Editing a nanobody against a Strongyloides proteasome subunit

The target is proteasome subunit beta from Strongyloides.

Target sequence: MDEYKRTTTPTCTGTSVFATVYDGGVAICSDRKVSMYKMSRFRGVTRQYQLNKYCVVAFSGDFADFQWLQNILQQEEMRLRLTNPKFYMTPKAVHSYLSDLLYYRRSQLNPIWTQLLVGGMQPIDNDFSTMEPYIGVITPKGVSYTAKSVATGMGAMLLNQLMETDVRAKDYKLSEDEAKKLLTKLIELSIYHDCEADNCFDISTIDTTNGVKRSNPMKILGNWDLATYNNDYQ

Starting nanobody, numbered sequentially along the chain: EVQLVESGGGQVETGGSLRLSCQASGSSGILFFMAWFRQRPGKEREFVATIRIASGETTYGSSVKGRFTISRDNAKSTVYLQMNSLKPEDTAVYYCYAHELLADSWGQGTQVTVSS

A model of the two together, with the target as the first chain:
């Protein structure tokens, strides 16, 4: 059992993560920046970890704690496979595992300072031919819940604004492309509202046919890039 | 590392019932789930049932679903396997398993024999 030490300051942290279900899948979006003291510390760092064909875990909060969790999850998947070939880490299983772990660490007064999002395709009745979109969230206090769309941190207000009219009225019957556009807009808005946000980002989508698909890193070229030029030229 | 003590095995006729118990002690870390496995003669060890300790959520192997029930008593640190409608192919050594953070523990096994 590890010695109980609090994660102290300073921490390298990631900001909001956004996710939504769509018709036949889940989309997850996060920027590629980790900050220290509200200053950019690392860029080009993915904040999403693909655990297996149908499951992605993403984080906001402490980067070192997430790196530890990545190692633990990797070891856990290997141990389960070695114990029984039919043991596998579905999104619900990952969500439960992380919920138990974060709650345990909180009860030991040594919390993991990361908010986690588990997204993927969950088999129905252990039938991988019949799966449903799954999004689970775990907070540092060990509170866990599921949702059809979610944002961590301050991103929740931005998500609610964009979800209010079109997406909720369609009962999340978005296409994959519509979901990606929604999440891209949320990243764009987060740049204007969050000084720790970055314009370089990843989108992962998870569906039954393809499993996890990861985008190449994408970049938003906002109007502020153009505003740094002197437009006195005629 | 947790220590596991199984009990409740024995001989029973086809269609009968048995209840296995597994008492866990000495846990020094997080215990995520407990499970029952079995090993039939000449076969590899196979999964029977699991129960998550915190949530109580259960899962079952396809050959036992509907006939076996896993449950727990957290006050006694004990997990049970209720086996109903037993068949001769359920004859096996049944093992209790505990899944901790970075550690796996197995019981010594208890024999279940189902006569025809």
């Amino acid at each position: 059992m590890d010695e109980y030490k609090r994660t102290t300051t300073p921490t390298c942290t990631g900001t909001s993560v956004f996710a939504t279900v769509y018709d036949g899948g889940v989309a997850i979006c996060s920027d590629r920046k980790v900050s220290m003291y509200k200053m950019s510390r690392f860029r080009g760092v993915t904040r999403q970890y693909q655990l297996n064909k149908y499951c992605v875990v993403a984080f906001s909060g402490d980067f070192a704690d997430f790196q530890w969790l990545q190692n633990i999850l990797q070891q856990e998947e290997m141990r389960l496979r070695l114990t029984n070939p039919k043991f596998y880490m579905t999104p619900k299983a990952v969500h439960s595992y992380l919920s138990d772990l974060l709650y345990y660490r909180r009860s030991q007064l040594n919390p993991i300072w990361t908010q986690l999002l588990v997204g993927g395709m969950q088999p129905i009745d252990n039938d991988f031919s019949t799966m449903e979109p799954y999004i689970g969230v775990i907070t540092p206090k060990g509170v866990s819940y599921t949702a059809k769309s979610v944002a961590t941190g301050m991103g929740a207000m931005l998500l609610n604004q964009l979800m209010e009219t079109d997406v909720r009225a369609k009962d999340y019957k978005l296409s994959e492309d519509e979901a990606k556009k929604l999440l891209t807009k949320l990243i764009e808005l987060s740049i204007y509202h969050d000084c720790e946000a970055d314009n370089c980002f990843d989108i992962s989508t998870i569906d039954t046919t393809n499993g996890v698909k990861r985008s190449n890193p994408m970049k938003i070229l906002g109007n502020w890039d153009l505003a740094t030029y002197n437009n006195d030229y005629q | 590392e947790v220590q596991l003590v199984e009990s409740g095995g024995g001989q029973v006729e086809t269609g009968g019932s048995l209840r296995l118990s597994c008492q866990a002690s000495g846990s020094s870390g997080i215990l995520f789930f407990m499970a029952w496995f079995r090993q039939r003669p000449g076969k590899e060890r196979e999964f029977v049932a699991t129960i998550r300790i915190a949530s109580g959520e259960t899962t079952y192997g396809s050959s036992v679903k509907g006939r076996f029930t896993i449950s727990r008593d957290n006050a006694k640190s004990t997990v049970y396997l209720q086996m109903n409608s037993l068949k001769p192919e359920d004859t096996a050594v049944y093992y209790c398993y505990a899944h901790e953070l970075l550690a796996d523990s197995w019981g010594q096994g208890t024999q279940v024999t189902v006569s025809s």

All structures and effects on binding are computed, not measured, and reflect how a structure prediction model judges the interface.

1. What happens when the binder takes Ser28→Gly, Phe32→Val and Tyr97→Thr together? Ser28 grazes target Tyr104, Phe32 lies against target Tyr97, Asp100 and Leu101, and the binder's own Tyr97 rests on target Thr83. Predicted binding is far weaker, so the starting sequence remains the working design. No reliable pose emerges. Losing two aromatic rings may leave gaps in the interface, though no single edit can be blamed.

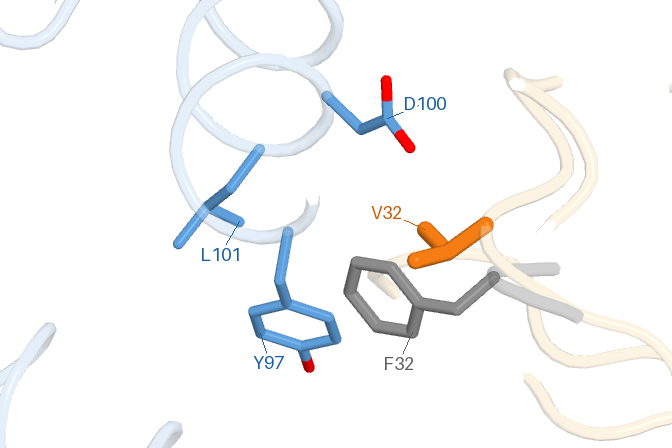
Binder Phe32→Val near target Tyr97, Asp100 and Leu101, with the old side chain gray, the new one orange and target residues blue. Throughout, dashed lines are the polar contacts of just the one model drawn; the text counts only contacts that most of the models share.

2. How does the binder fare with Glu57→Gln, Tyr97→Asp and Leu101→Thr? Glu57 forms a salt bridge with target Lys92, Tyr97 meets target Thr83, and Leu101 brushes target Ile72, Arg79, Tyr97 and Leu101. The predicted effect is strongly negative, and the edits are dropped. The binder cannot be placed with confidence, perhaps because a charge pair and some packing disappear together.

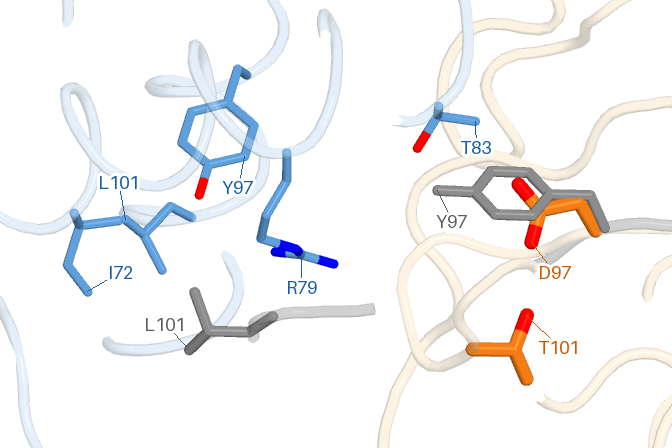
Binder Leu101→Thr and Tyr97→Asp, overlaid on the earlier pose near target Ile72, Arg79 and Thr83.

3. What does Glu57→Tyr do alone, replacing the CDR2 acid that pairs with target Lys92? It is predicted to be very damaging and is not kept. The variant has no dependable pose. Tyrosine is neutral and bulkier, so the likely cost is the lost attraction to lysine, a poor fit for the ring, or both.

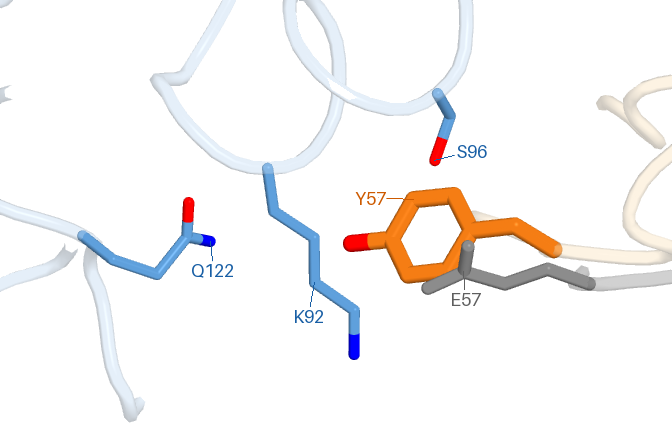
Binder Glu57→Tyr beside target Lys92, Ser96 and Gln122.

4. What follows from Leu102→Gly in CDR3, where the leucine sits against Ile72 and Gln75 on a target helix? The variant is a far poorer predicted binder and is set aside. Its placement is uncertain. Glycine offers no side chain to cover the helix and may also make the loop too flexible.

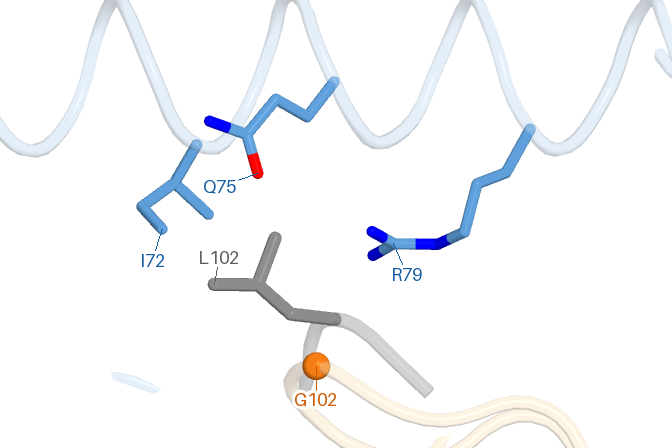
Binder Leu102→Gly with target Ile72, Gln75 and Arg79.

5. What about Ala103→Trp, at the neighboring binder residue, whose backbone hydrogen-bonds to target Arg79? The edit is predicted to destabilize the complex greatly, and alanine stays. No convincing pose is found. A broad, rigid indole may be hard to fit while the backbone stays turned toward the arginine.

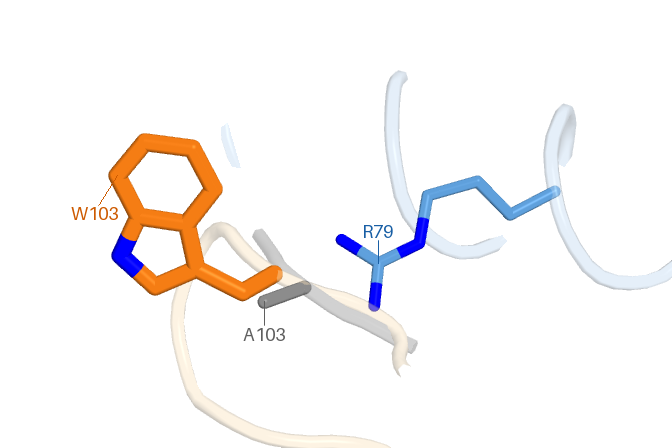
Binder Ala103→Trp next to target Arg79.

6. How do Leu101→Phe, Leu102→Gln and Ala103→Arg act together in CDR3? Binder Leu101 only skims the target, Leu102 leans on target Ile72 and Gln75, and Ala103 makes the backbone bond to target Arg79. The predicted effect is positive, and all three edits enter the working design. Phe101 nestles against target Trp68, Ile72 and Leu101, Gln102 hydrogen-bonds to target Gln75, and Arg103 retains the backbone bond. The ring probably fills a hydrophobic patch while the amide suits its polar edge, but their contributions cannot be separated.

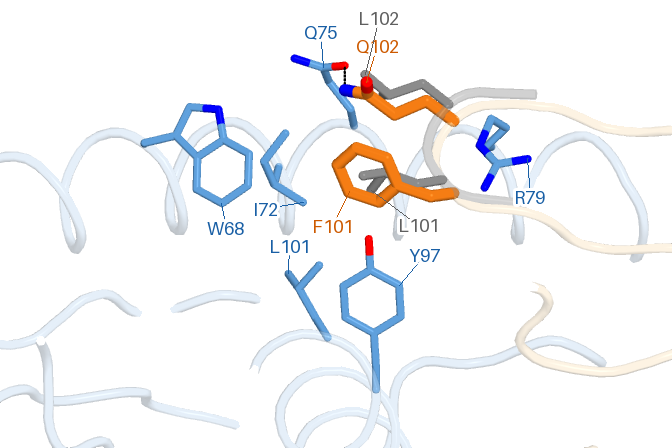
Binder Leu101→Phe and Leu102→Gln among target Trp68, Ile72, Gln75 and Leu101.

7. What does binder Tyr97→Asp do by itself, at the base of CDR3 where the ring meets target Thr83? Predicted binding is much weaker, so tyrosine is retained. The model settles on no trustworthy arrangement. A short, charged side chain probably cannot replace the ring's packing and is costly to shield from water.

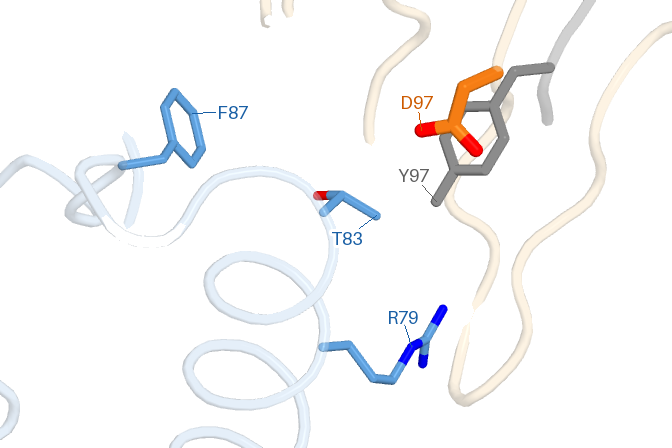
Binder Tyr97→Asp near target Arg79, Thr83 and Phe87.

8. What comes of pairing Ala54→Leu in CDR2 with Gln102→Leu in CDR3? Ala54 just reaches target Asp100, while Gln102 hydrogen-bonds to target Gln75. The pair is predicted to be highly damaging and is discarded. The pose shifts: Leu54 presses on target Asp100, Leu102 only grazes target Gln75, Glu76 and Arg79, and binder His99 loses its packing against target Glu76. Both the missing hydrogen bond and a greasy group beside an acid could contribute.

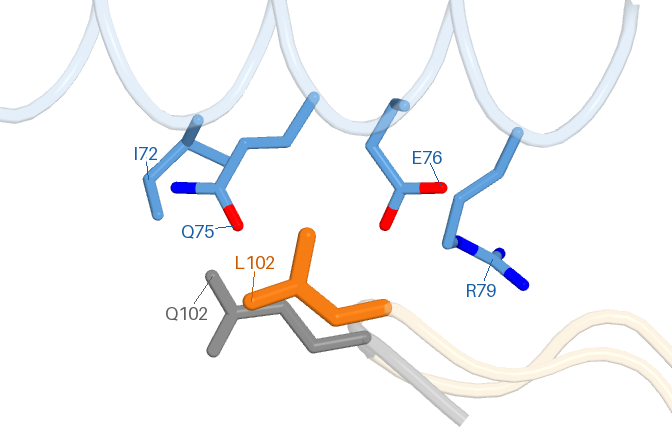
Binder Gln102→Leu with target Ile72, Gln75, Glu76 and Arg79.

9. How does the binder respond to Ile30→Arg, Phe32→Tyr and Ala54→Asn? In the working design, Ile30 contacts target Leu101 and Tyr104, Phe32 covers target Tyr97 and Asp100, and Ala54 brushes that aspartate. The result is a much poorer predicted binder, and nothing carries forward. With no credible pose to inspect, one can only infer that the CDR1 packing may tolerate added charge and polarity badly.

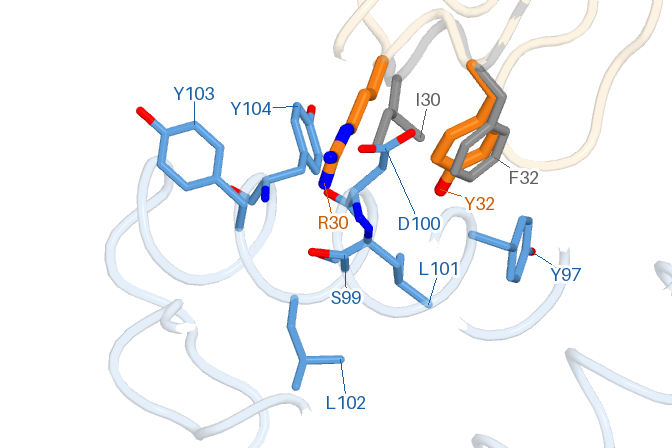
Binder Phe32→Tyr and Ile30→Arg, overlaid on the earlier pose near target Tyr97, Asp100, Leu101 and Tyr104.

10. What is the effect of Ser28→Gly with Ala54→Arg? These binder residues lightly touch target Tyr104 and Asp100, respectively. The pair is predicted to stabilize the complex and joins the working design. Gly28 stays marginal, whereas Arg54 forms a salt bridge with target Asp100, hydrogen-bonds to target Ser99 and lies along target Tyr103. A long, positive side chain suits this acidic and aromatic site and is the likelier source of the gain, although neither edit is tested alone.

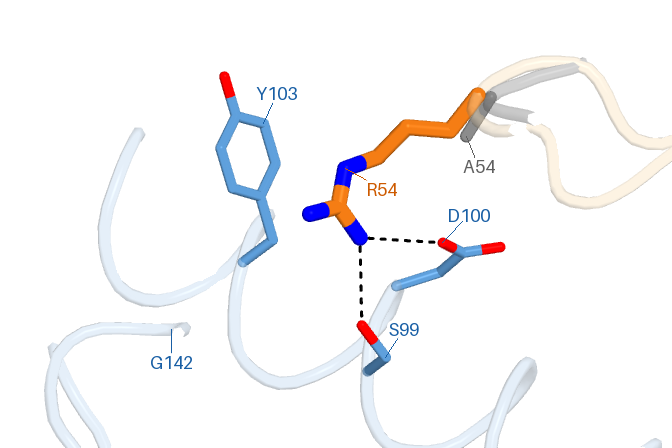
Binder Ala54→Arg beside target Ser99, Asp100 and Tyr103.

11. Where do Gly29→Arg, Phe101→Tyr and Gln102→Leu take the binder? Gly29 skims target Tyr104, Phe101 sits against target Trp68, Ile72 and Leu101, and Gln102 bonds to target Gln75. Predicted binding is weaker, and the working design stands. Arg29 finds no lasting partner, Tyr101 keeps only target Leu101, and Leu102 makes glancing contacts with target Gln75 and Arg79. Binder Glu57 gains packing against target Lys92, apparently too little to offset the lost ring contacts and hydrogen bond.

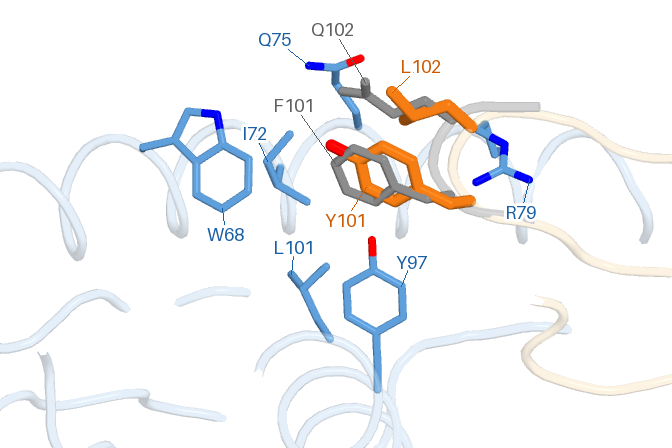
Binder Phe101→Tyr and Gln102→Leu among target Trp68, Ile72, Gln75 and Leu101.

12. What does His99→Ser do in CDR3, where histidine hydrogen-bonds to target Glu76 and fits against target Glu76, Arg79 and Leu80? It is predicted to be advantageous and becomes part of the working design. Binder Ser99 hydrogen-bonds to target Arg79, and binder Tyr97 now does too, while also reaching target Phe87. In the framework, Phe47 gains contact with target Lys86 and Phe37 loses contact with target Thr83. A small polar residue may let its neighbors settle more closely around the arginine.

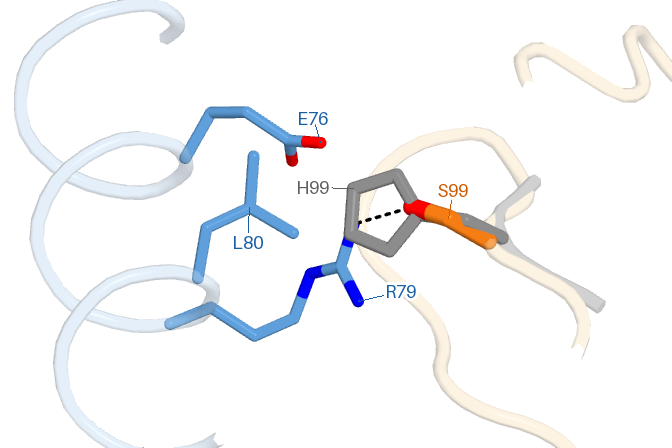
Binder His99→Ser with target Glu76, Arg79 and Leu80.

13. What if CDR3 takes Tyr97→Arg, Ser99→Gly and Asp104→Ser? Tyr97 and Ser99 hydrogen-bond to target Arg79, and Asp104 forms a salt bridge with it. Tyr97 also rests on target Thr83 and Phe87, and Asp104 bonds to that threonine. The predicted effect is sharply negative, and none is adopted. No clear pose results. Removing three partners of target Arg79 while adding a positive charge nearby probably dismantles this network.

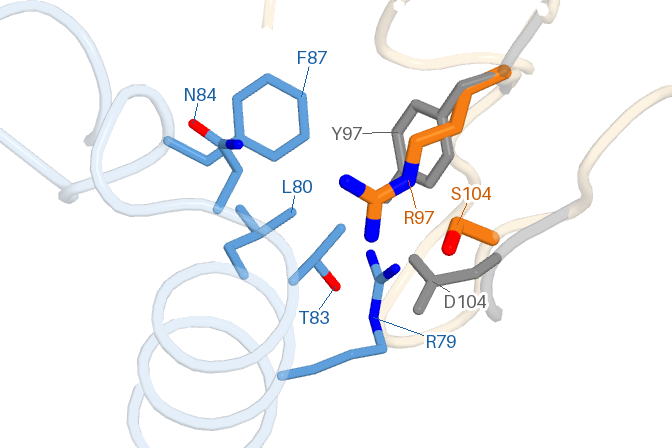
Binder Tyr97→Arg and Asp104→Ser, overlaid on the earlier pose near target Arg79, Thr83 and Phe87.

14. How does binder Ser99→Glu fare, given that the serine hydrogen-bonds to target Arg79? It is predicted to destabilize the complex severely, so serine stays. Glu99 makes a salt bridge with target Arg79 but also comes close to the negative charge of target Glu76. Packing is redistributed elsewhere: binder Ile30 trades target Asp100 for Tyr103, for example, and binder Phe33 and Phe47 lose target Phe87 and Lys86, respectively. Repulsion and extra length likely outweigh the new charge pair.

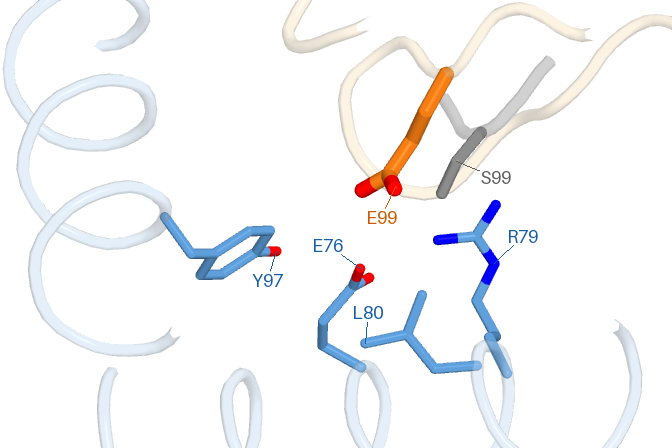
Binder Ser99→Glu near target Glu76, Arg79 and Leu80.

15. What happens to the binder with Phe32→Leu, Arg54→Ala and Phe101→Leu? Phe32 covers target Tyr97, Asp100 and Leu101, Arg54 engages target Ser99, Asp100 and Tyr103, and Phe101 meets target Trp68, Ile72 and Leu101. Predicted binding is far weaker, and the edits are left out. The variant cannot be positioned reliably, plausibly because two rings and a salt bridge are lost at once.

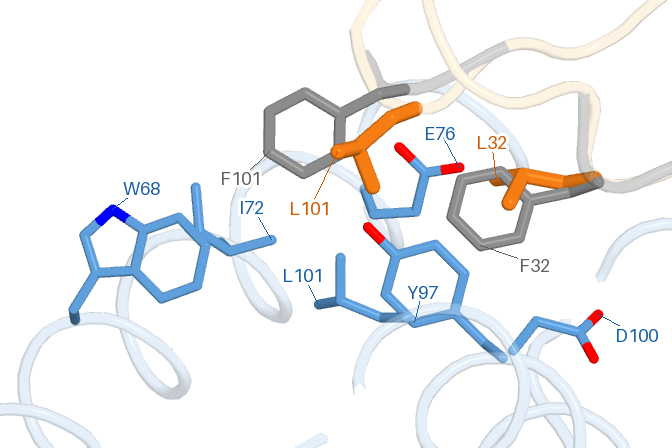
Binder Phe101→Leu and Phe32→Leu, overlaid on the earlier pose near target Trp68, Ile72, Tyr97 and Leu101.

The best design overall comes from round 12 and carries Ser28→Gly, Ala54→Arg, His99→Ser, Leu101→Phe, Leu102→Gln and Ala103→Arg. It is a far better predicted binder than the start, with a confidently modelled interface.

Final sequence: EVQLVESGGGQVETGGSLRLSCQASGSGGILFFMAWFRQRPGKEREFVATIRIRSGETTYGSSVKGRFTISRDNAKSTVYLQMNSLKPEDTAVYYCYASEFQRDSWGQGTQVTVSS

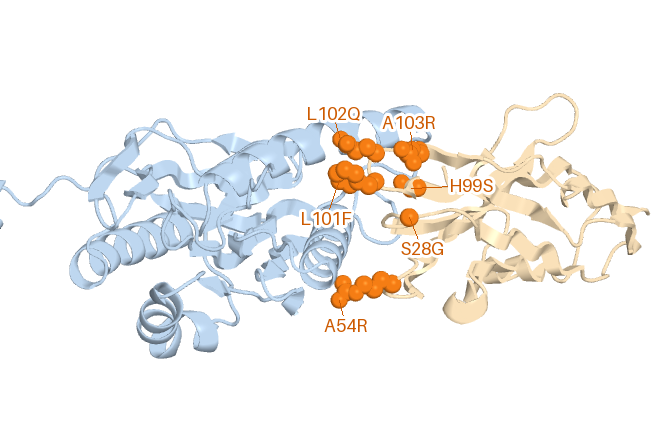
The whole final complex, with the target pale blue, the binder pale orange and side chains that differ from the start as orange spheres.

The predictions favor a binder that surrounds target Arg79 with partners: tyrosine at 97, a small hydroxyl at 99, aspartate at 104 and the backbone at 100 and 103. They also favor matched charges, with binder Arg52 and Arg54 facing target Asp100 and binder Glu57 facing target Lys92.

For packing, the preferred binder has Ile30 and Phe32 against the target helix spanning Tyr97 to Tyr104, and Phe101 against target Trp68, Ile72 and Leu101, with Gln102 bonding to nearby target Gln75. These preferences, like that for Arg54, rest on combined edits. Binder Phe33, Phe37, Phe47 and Thr50 gather around target Phe87, though they and Arg52 are never varied.

The predictions argue against tyrosine at binder position 57, aspartate at 97, glycine at 102 and tryptophan at 103. They also disfavor glutamate at 99, where pairing with target Arg79 brings the acid close to target Glu76.